The target is levodione reductase from Pseudomonadota, possibly a single domain of it: MERTAVVTGASKGLGYEFARNLAAKGYRLAICSTNKCRIEQTADQLRQEHPSLHIYSSQCDMTDPKSAEAFFQKTHDVFGRLDLTINNVGYLKKNNFICTSFEEWDRSIRINLYSCYLGCKYSFKYMIGQAGVKNILNVSSLSGIRFVQKFKGMSAYIASKHGVVGLTESLAVEGNEYNIKVNCIAPGSIKTEMFRDNFPGISPASTPENVATLGLQLCENFSTSALTGVTVELTQDTL

The starting design is a 73-residue minibinder: MAGREPVHVVTVRHGDLKTTLRFYRAEDDDSDDFIVEIRSRRAGDDGVDVEVERVSDPFEAAGPLIVAQIRAH

Predicted structure:
Amino acid sequence: MERTAVVTGASKGLGYEFARNLAAKGYRLAICSTNKCRIEQTADQLRQEHPSLHIYSSQCDMTDPKSAEAFFQKTHDVFGRLDLTINNVGYLKKNNFICTSFEEWDRSIRINLYSCYLGCKYSFKYMIGQAGVKNILNVSSLSGIRFVQKFKGMSAYIASKHGVVGLTESLAVEGNEYNIKVNCIAPGSIKTEMFRDNFPGISPASTPENVATLGLQLCENFSTSALTGVTVELTQDTL
Amino acid sequence: MAGREPVHVVTVRHGDLKTTLRFYRAEDDDSDDFIVEIRSRRAGDDGVDVEVERVSDPFEAAGPLIVAQIRAH
């Protein structure tokens, strides 16, 4: 039976590149984002590039437990298995700490950390009863890594991305008895709309293609080696 | 690799083991290959284990190289 993968935040940037790579590897795909039109366009493009691709696309707010649950339930109804989840939803809006309202700070935590939590939770729900190795890959950031330089105006993002690393380590422990591997990648700046919007005029350190290639190679290699709870940092990527 | 800057750096920590992969473009004229300097160290060790390999694609090679280092240590 073909492998099934979920990619959250898949309509652009790194999430799109994960979805594109998985399609090329023969995965059946479930993809989501908050923009219905854009995620449907993404699915159509992937079908055009890969005519045999089985893909389910949905508008989904991964910060809403009911929305996240419905997306994973439908994925399982359509494909009958879940082998890989990539939790990629992310959000950054720079603002000095003293100027950041509670509502802005809370929004960043919900998008960056709670979306990852819900993706992990509903992955576990369907993976626990399934035989074989299953993988969860969480996308953090160098901003989430101890002793890596931090930048002004990113407090909620930094806190949430550290939380993603901690969550990865915790769930790797709990996933062992179910053969669920939980790992994390922590890239530096990536050439995306989010980066451009927050750092105009600054060149990003890496591309979504390179980060997606690294992340998927880690999933394949870690699953065969029983490695879990690992965070891999991409500290420099130049073209 | 003395004095050169790597073009890609991948770092992993597993337990007290730290592995850093530093990728440099190969200097021979007829190749798009990379040379990877693989540096591994456990906390408290006096030295760093260093291996050098030639690879064609850093991002395809990183996973297997990381696994090999963790298994060896």
């Amino acid at each position: 039976m073909e492998r099934t993968a979920v990619v959250t935040g898949a309509s652009k940037g790194l999430g799109y590149e994960f979805a594109r790579n998985l399609a090329a590897k023969g995965y059946r795909l479930a993809i989501c984002s908050t923009n219905k039109c854009r995620i449907e366009q993404t699915a159509d493009q992937l079908r055009q590039e890969h005519p045999s691709l089985h893909i389910y696309s949905s508008q989904c707010d991964m910060t809403d437990p009911k929305s996240a649950e419905a997306f994973f339930q439908k994925t399982h109804d359509v494909f009958g298995r879940l082998d890989l989840t990539i939790n990629n939803v992310g959000y950054l809006k720079k603002n000095n700490f003293i100027c950041t309202s509670f509502e802005e700070w809370d929004r960043s935590i919900r998008i960056n950390l709670y979306s990852c939590y819900l993706g992990c939770k509903y992955s576990f729900k369907y993976m626990i009863g399934q035989a074989g190795v299953k993988n969860i890959l969480n996308v953090s950031s160098l901003s989430g890594i101890r002793f890596v330089q931090k930048f002004k105006g990113m407090s909620a993002y930094i806190a949430s991305k550290h939380g993603v690393v901690g969550l990865t380590e915790s769930l790797a422990v709990e996933g062992n008895e179910y053969n669920i591997k939980v790992n994390c990648i922590a890239p530096g700046s990536i050439k995306t709309e989010m980066f451009r919007d927050n750092f105009p005029g600054i060149s990003p350190a890496s591309t979504p293609e390179n980060v997606a290639t690294l992340g998927l190679q880690l999933c394949e290699n870690f699953s065969t080696s029983a490695l879990t709870g690992v965070t891999v940092e991409l500290t420099q990527d130049t073209l | 690799m003395a004095g050169r800057e790597p073009v890609h750096v991948v770092t992993v920590r597993h337990g007290d083991l730290k592995t850093t992969l530093r990728f440099y473009r190969a200097e021979d004229d007829d190749s798009d290959d990379f040379i990877v300097e693989i540096r591994s160290r456990r906390a408290g060790d006096d030295g760093v284990d260093v291996e050098v390999e030639r690879v064609s694609d850093p991002f395809e090679a990183a996973g297997p190289l990381i696994v090999a280092q963790i298994r060896a240590h």

All structures and binding effects described here are computed, and none has been measured. Residues numbered above 73 belong to the target, and the rest to the binder.

The binder's first strand pairs with the target's C-terminal strand and tail, with backbone hydrogen bonds from Val7, Val9 and Thr11. His8 hydrogen-bonds to Asp237, Arg13 forms a salt bridge with Glu233, and Val12 rests on Val232. Phe59 and Glu60, in a loop, meet the target helix around Thr213, while the binder's helix lies against Asn221, Phe222 and Leu227. This design is the current lead, and remains so until a candidate beats it.

Problem. What happens with Val10 to Met, in the first strand?

Solution. Predicted affinity is about unchanged. Valine only grazes Val232, Glu233 and Leu234. The longer, flexible methionine reaches Leu214 and Leu234, but this nonpolar contact brings no clear gain.

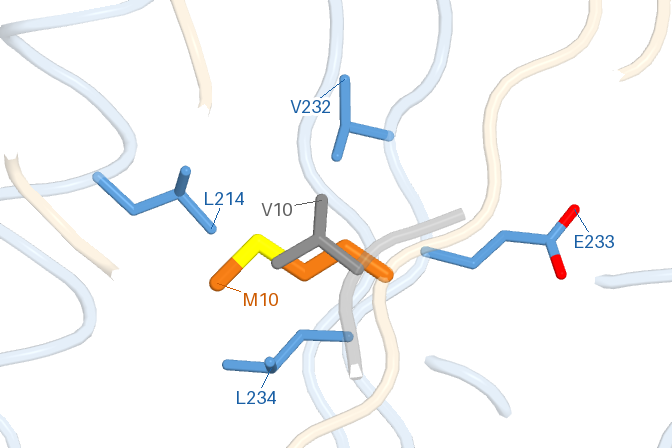
Val10 to Met near Leu214 and Leu234, with the old side chain gray, the new one orange and target residues blue. In every panel, a dashed line is a polar contact in that particular model; the description keeps to bonds found in a majority of the models.

Problem. How does His14 to Ile, further along that strand, fare?

Solution. The modelled interaction gets weaker. Histidine lies against Leu227, whereas isoleucine meets Val232 in a shifted pose. The backbone bonds of Val9 and Thr11 move to partners further along the target, and this altered pairing may be the cost.

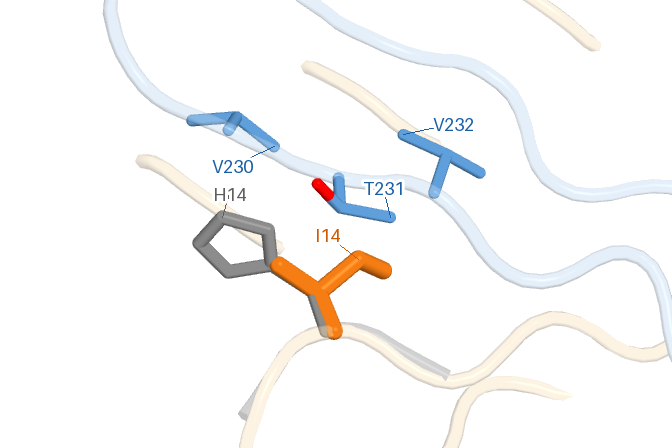
His14 to Ile near Val230, Thr231 and Val232, with the old binder laid onto the new pose.

Problem. What follows from Val12 to Gln, in the same strand?

Solution. Predicted affinity decreases sharply. Glutamine keeps valine's contact with Val232 and adds Val230, but probably leaves its polar amide against these nonpolar groups without a hydrogen-bond partner.

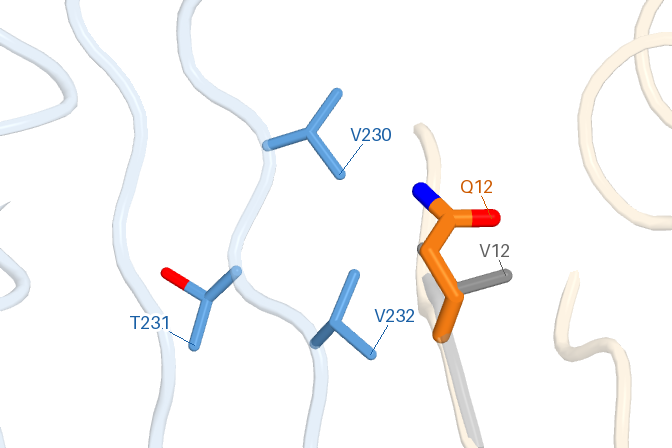
Val12 to Gln beside Val230, Thr231 and Val232.

Problem. What does the loop replacement Phe59 to Thr do?

Solution. This candidate comes out level in the prediction. Phenylalanine covers Asn210, Thr213, Leu214 and Leu234, while threonine keeps only Thr213. The pose shifts, and new contacts from His8 to Thr238 and Leu239 may compensate.

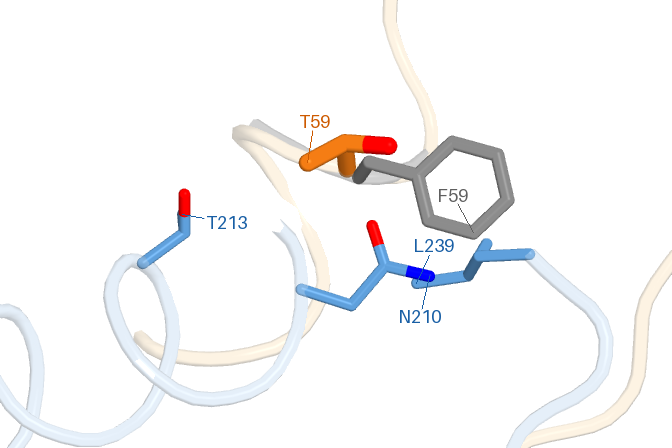
Phe59 to Thr near Asn210, Thr213 and Leu239, with the old binder laid onto the new pose.

Problem. What is the effect of Arg13 to Tyr, in the first strand?

Solution. It is predicted to be harmless. The salt bridge with Glu233 disappears, and tyrosine only brushes Val230, Thr231 and Glu233, so that charge pair seems to contribute little.

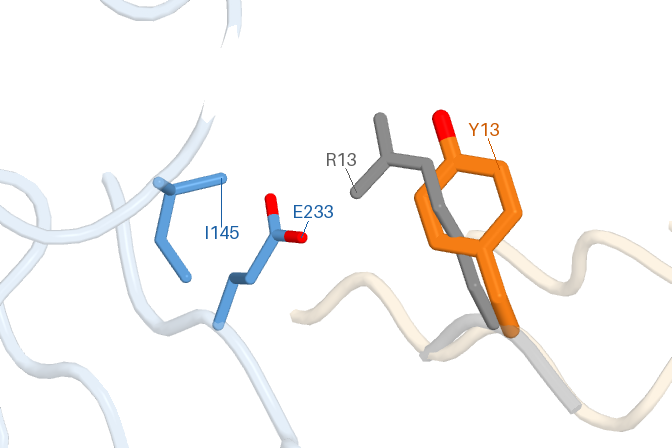
Arg13 to Tyr near Ile145 and Glu233.

Problem. How does the helix replacement Ile66 to Phe compare?

Solution. This candidate is expected to be a weaker binder. The ring keeps isoleucine's contact with Phe222 and adds Leu218, but His14 loses Leu227, Phe59 loses Leu234 and Glu60 loses Thr213. The extra bulk may disturb how the binder sits.

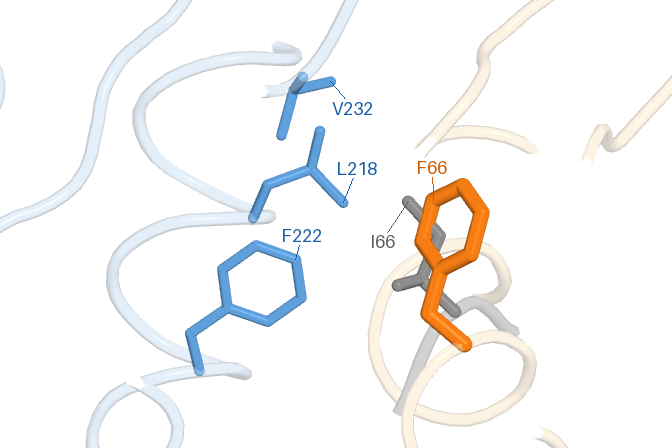
Ile66 to Phe among Leu218, Phe222 and Val232.

Problem. What results from Val12 to Lys?

Solution. It falls far behind in the prediction. Valine rests on Val232, but the lysine candidate cannot be placed reliably, so its contacts are unknown. Burying a charge on this nonpolar patch is a plausible cause, consistent with the glutamine result.

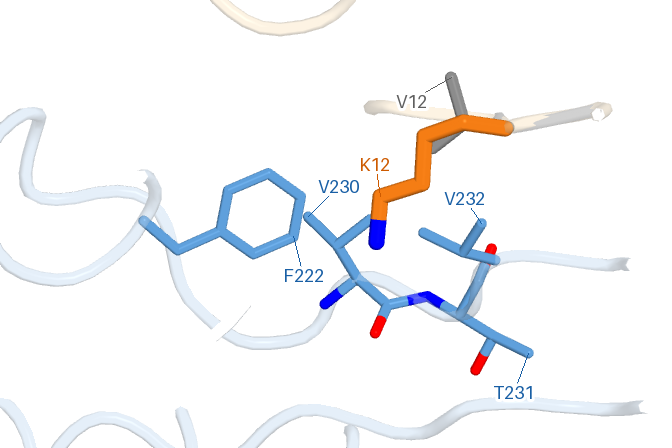
Val12 to Lys near Phe222, Val230 and Val232, with the variant laid onto the earlier design's pose.

Problem. Where does Val10 to His leave the design?

Solution. The modelled interaction gets much weaker, and no dependable binding position emerges. A rigid, polar ring may fit poorly near Val232 and Leu234, where small valine and flexible methionine are both accommodated.

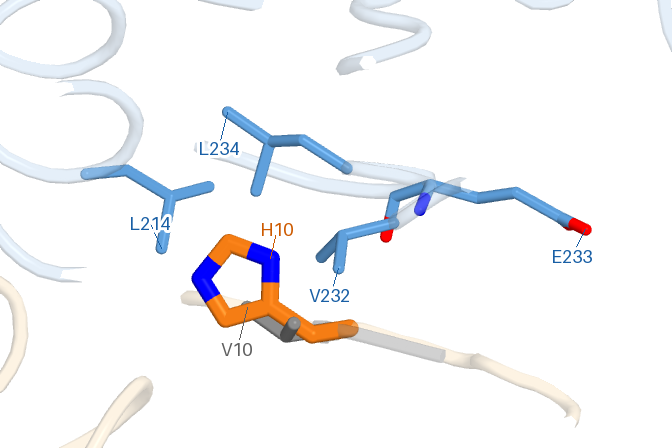
Val10 to His near Leu214, Val232 and Leu234, with the variant laid onto the earlier design's pose.

Problem. What comes of Val9 to Leu, in the paired strand?

Solution. Predicted affinity holds steady. Side-chain contact moves from Gln236 to Thr235, and the backbone bond to Gln236 is lost. Backbone bonding to Thr235 survives, which may be enough.

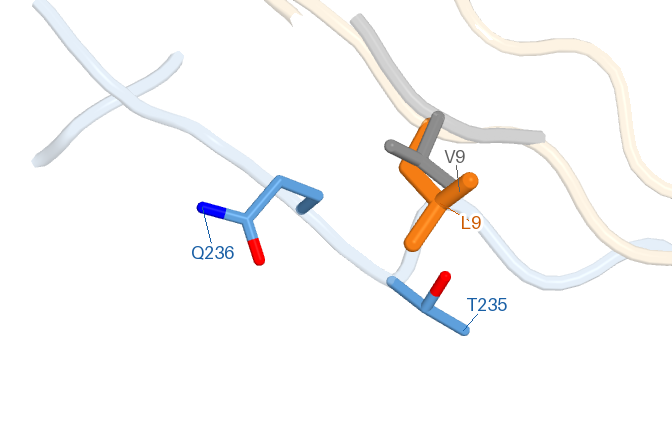
Val9 to Leu beside Thr235 and Gln236.

Problem. How does Pro64 to Ile, in the helix, turn out?

Solution. The prediction shows little change. Proline rests against Asn221, which isoleucine hardly reaches. Glu60 also loses Thr213 and Gln217 while Val67 gains Leu227, suggesting that contacts here can be traded cheaply.

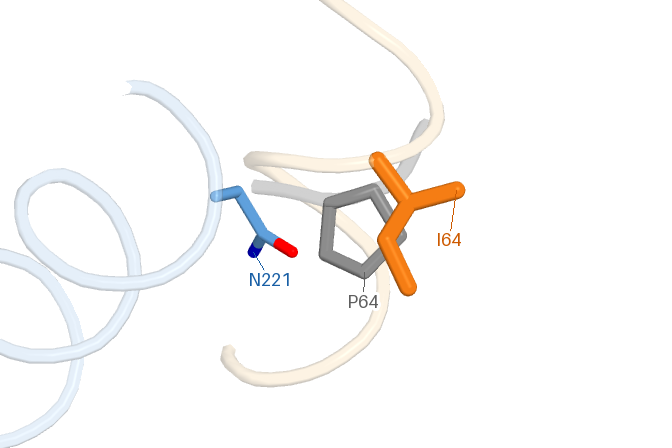
Pro64 to Ile beside Asn221.

Problem. What happens with Phe59 to Asn?

Solution. It is predicted to be harmful. The ring's contacts with Asn210, Thr213, Leu214 and Leu234 give way to a backbone hydrogen bond to Gln217, and the strand pairing slips. Threonine also removes the ring and shifts the pose, without penalty, so the contacts do not fully explain this result.

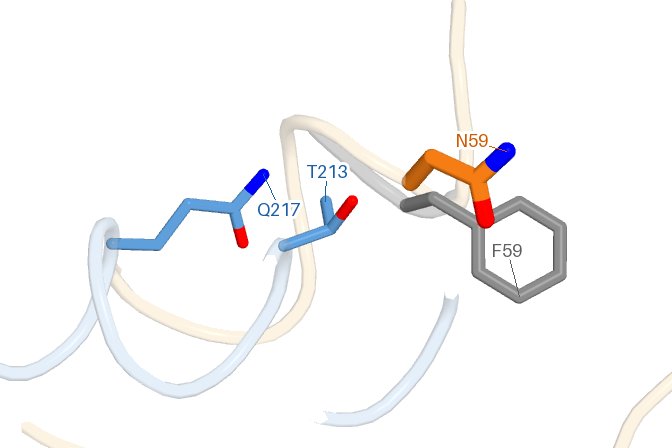
Phe59 to Asn near Thr213 and Gln217, with the old binder laid onto the new pose.

Problem. What does Val10 to Tyr do?

Solution. Predicted affinity decreases greatly. Where valine makes only light contact, tyrosine presses against Leu214 and Asp237. The pose shifts and Val9 loses its backbone pairing with Thr235. As with histidine, a rigid ring seems hard to fit here.

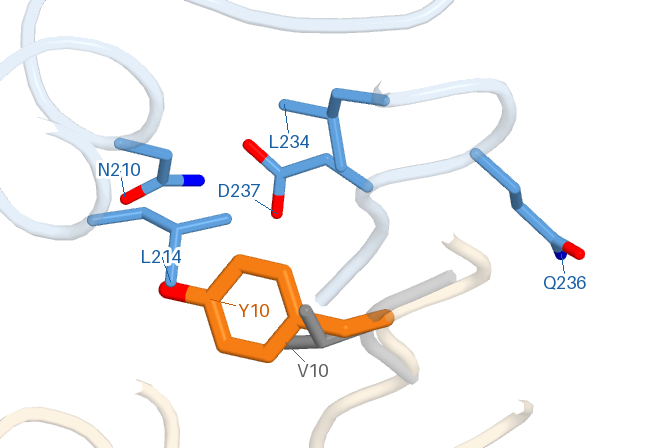
Val10 to Tyr near Leu214, Leu234 and Asp237, with the old binder laid onto the new pose.

Problem. How does Arg25 to Asn, in the second strand, fare?

Solution. The modelled interaction stays about as strong. Neither residue makes lasting contact with the target. Elsewhere, Pro6 meets Asp237 and Glu5 approaches its like charge, with no evident net effect.

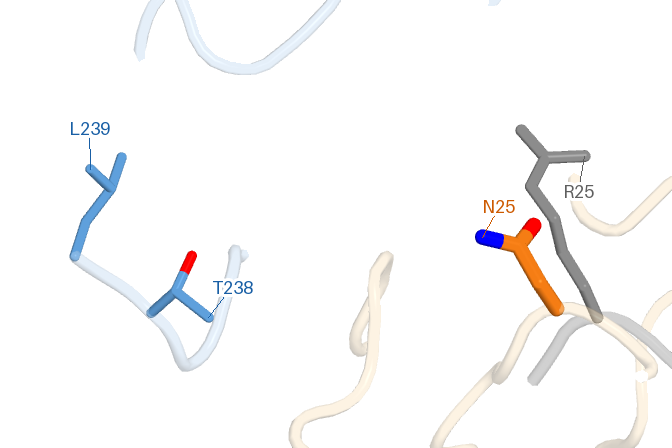
Arg25 to Asn, shown with Thr238 and Leu239.

Problem. What follows from His8 to Arg, in the first strand?

Solution. Predicted affinity increases, and this candidate becomes the current lead. Histidine's hydrogen bond to Asp237 becomes a salt bridge, and arginine also lies against Leu234 and Leu239. Its charged tip and long hydrocarbon stem probably suit this mix of acidic and nonpolar groups. Val7 gains Leu239 and Arg13 pairs its backbone with Thr231, although Phe59 loses Thr213 and Leu234.

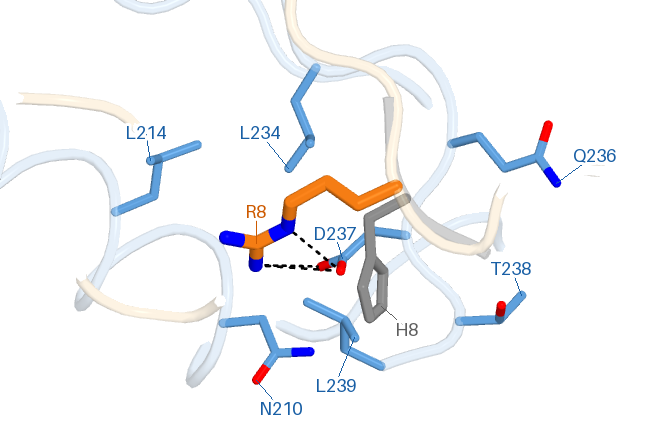
His8 to Arg among Leu234, Asp237 and Leu239.

Problem. With Arg8 in place, how does Val12 to Phe compare?

Solution. It comes out ahead in the prediction and becomes the current lead, keeping Arg8. The ring extends valine's contact with Val232 to Val230. Glutamine reaches the same pair, so nonpolar character probably matters more than reach. Ile70 gains Ala226, while Arg13 loses its bond to Thr231 and His14 leaves Thr228 and Val230.

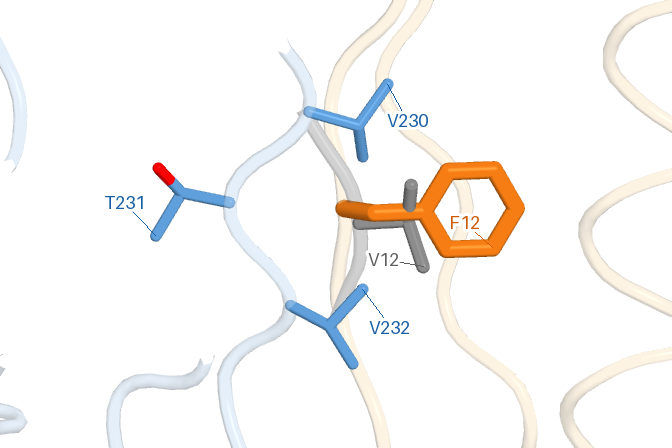
Val12 to Phe beside Val230, Thr231 and Val232.

Problem. What is the effect of Val9 to Thr?

Solution. This replacement is predicted to be harmless but no help, so valine stays. The similarly shaped threonine keeps backbone pairing with Thr235 and Gln236, still touches Gln236, and adds a hydrogen bond to it. As with leucine, the backbone seems to matter more than the side chain.

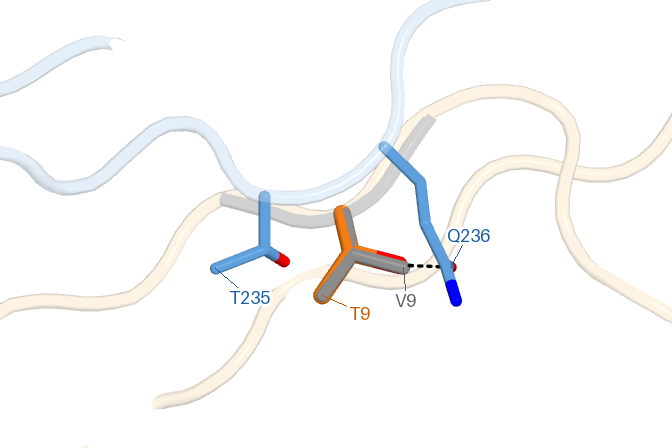
Val9 to Thr beside Thr235 and Gln236.

Problem. Where does Phe12 to Ala leave the design?

Solution. Predicted affinity is about the same, so Phe12 stays. Alanine only skims Val230 and Val232, but Val10 gains Leu214 and Arg13 regains its bond to Thr231, perhaps offsetting the loss. Bulk therefore cannot be the whole explanation for phenylalanine's advantage over valine.

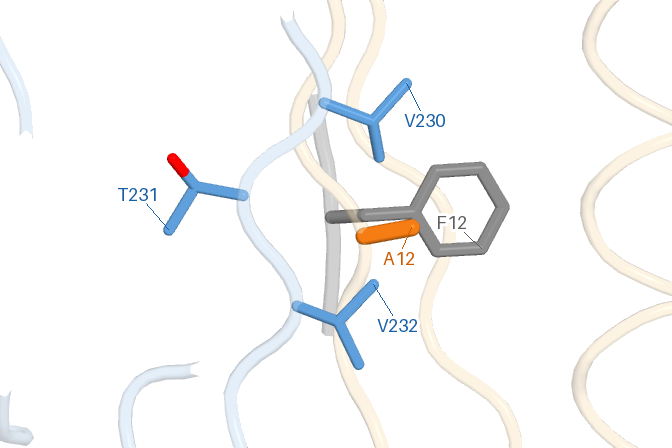
Phe12 to Ala beside Val230, Thr231 and Val232.

The best design overall carries His8 to Arg and Val12 to Phe. It is expected to be a far stronger binder than the start, and its interface is modelled with confidence.

Its sequence is: MAGREPVRVVTFRHGDLKTTLRFYRAEDDDSDDFIVEIRSRRAGDDGVDVEVERVSDPFEAAGPLIVAQIRAH

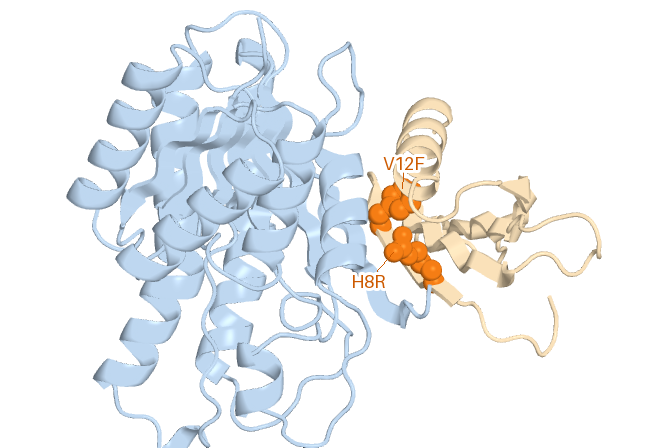
The final complex, with the target pale blue, the binder pale orange and the side chains that differ from the start as orange spheres.

The predictions favor a binder strand paired along the target's C-terminal stretch, with backbone bonds from positions 7, 9 and 11 to Glu233, Thr235, Gln236 and Thr238. They favor arginine at position 8, pairing with Asp237 and covering Leu234 and Leu239. Position 12, facing Val230 and Val232, wants a nonpolar side chain, with phenylalanine and alanine performing similarly. Position 10 suits valine or methionine. The helix supports the strand through Ile66, Val67 and Ile70, which end up against Val232, Leu227 and Ala226. Positions 9, 13, 25 and 64 tolerate the replacements tried.

The predictions disfavor glutamine or lysine at 12 and histidine or tyrosine at 10 most strongly, and also isoleucine at 14, asparagine at 59 and phenylalanine at 66.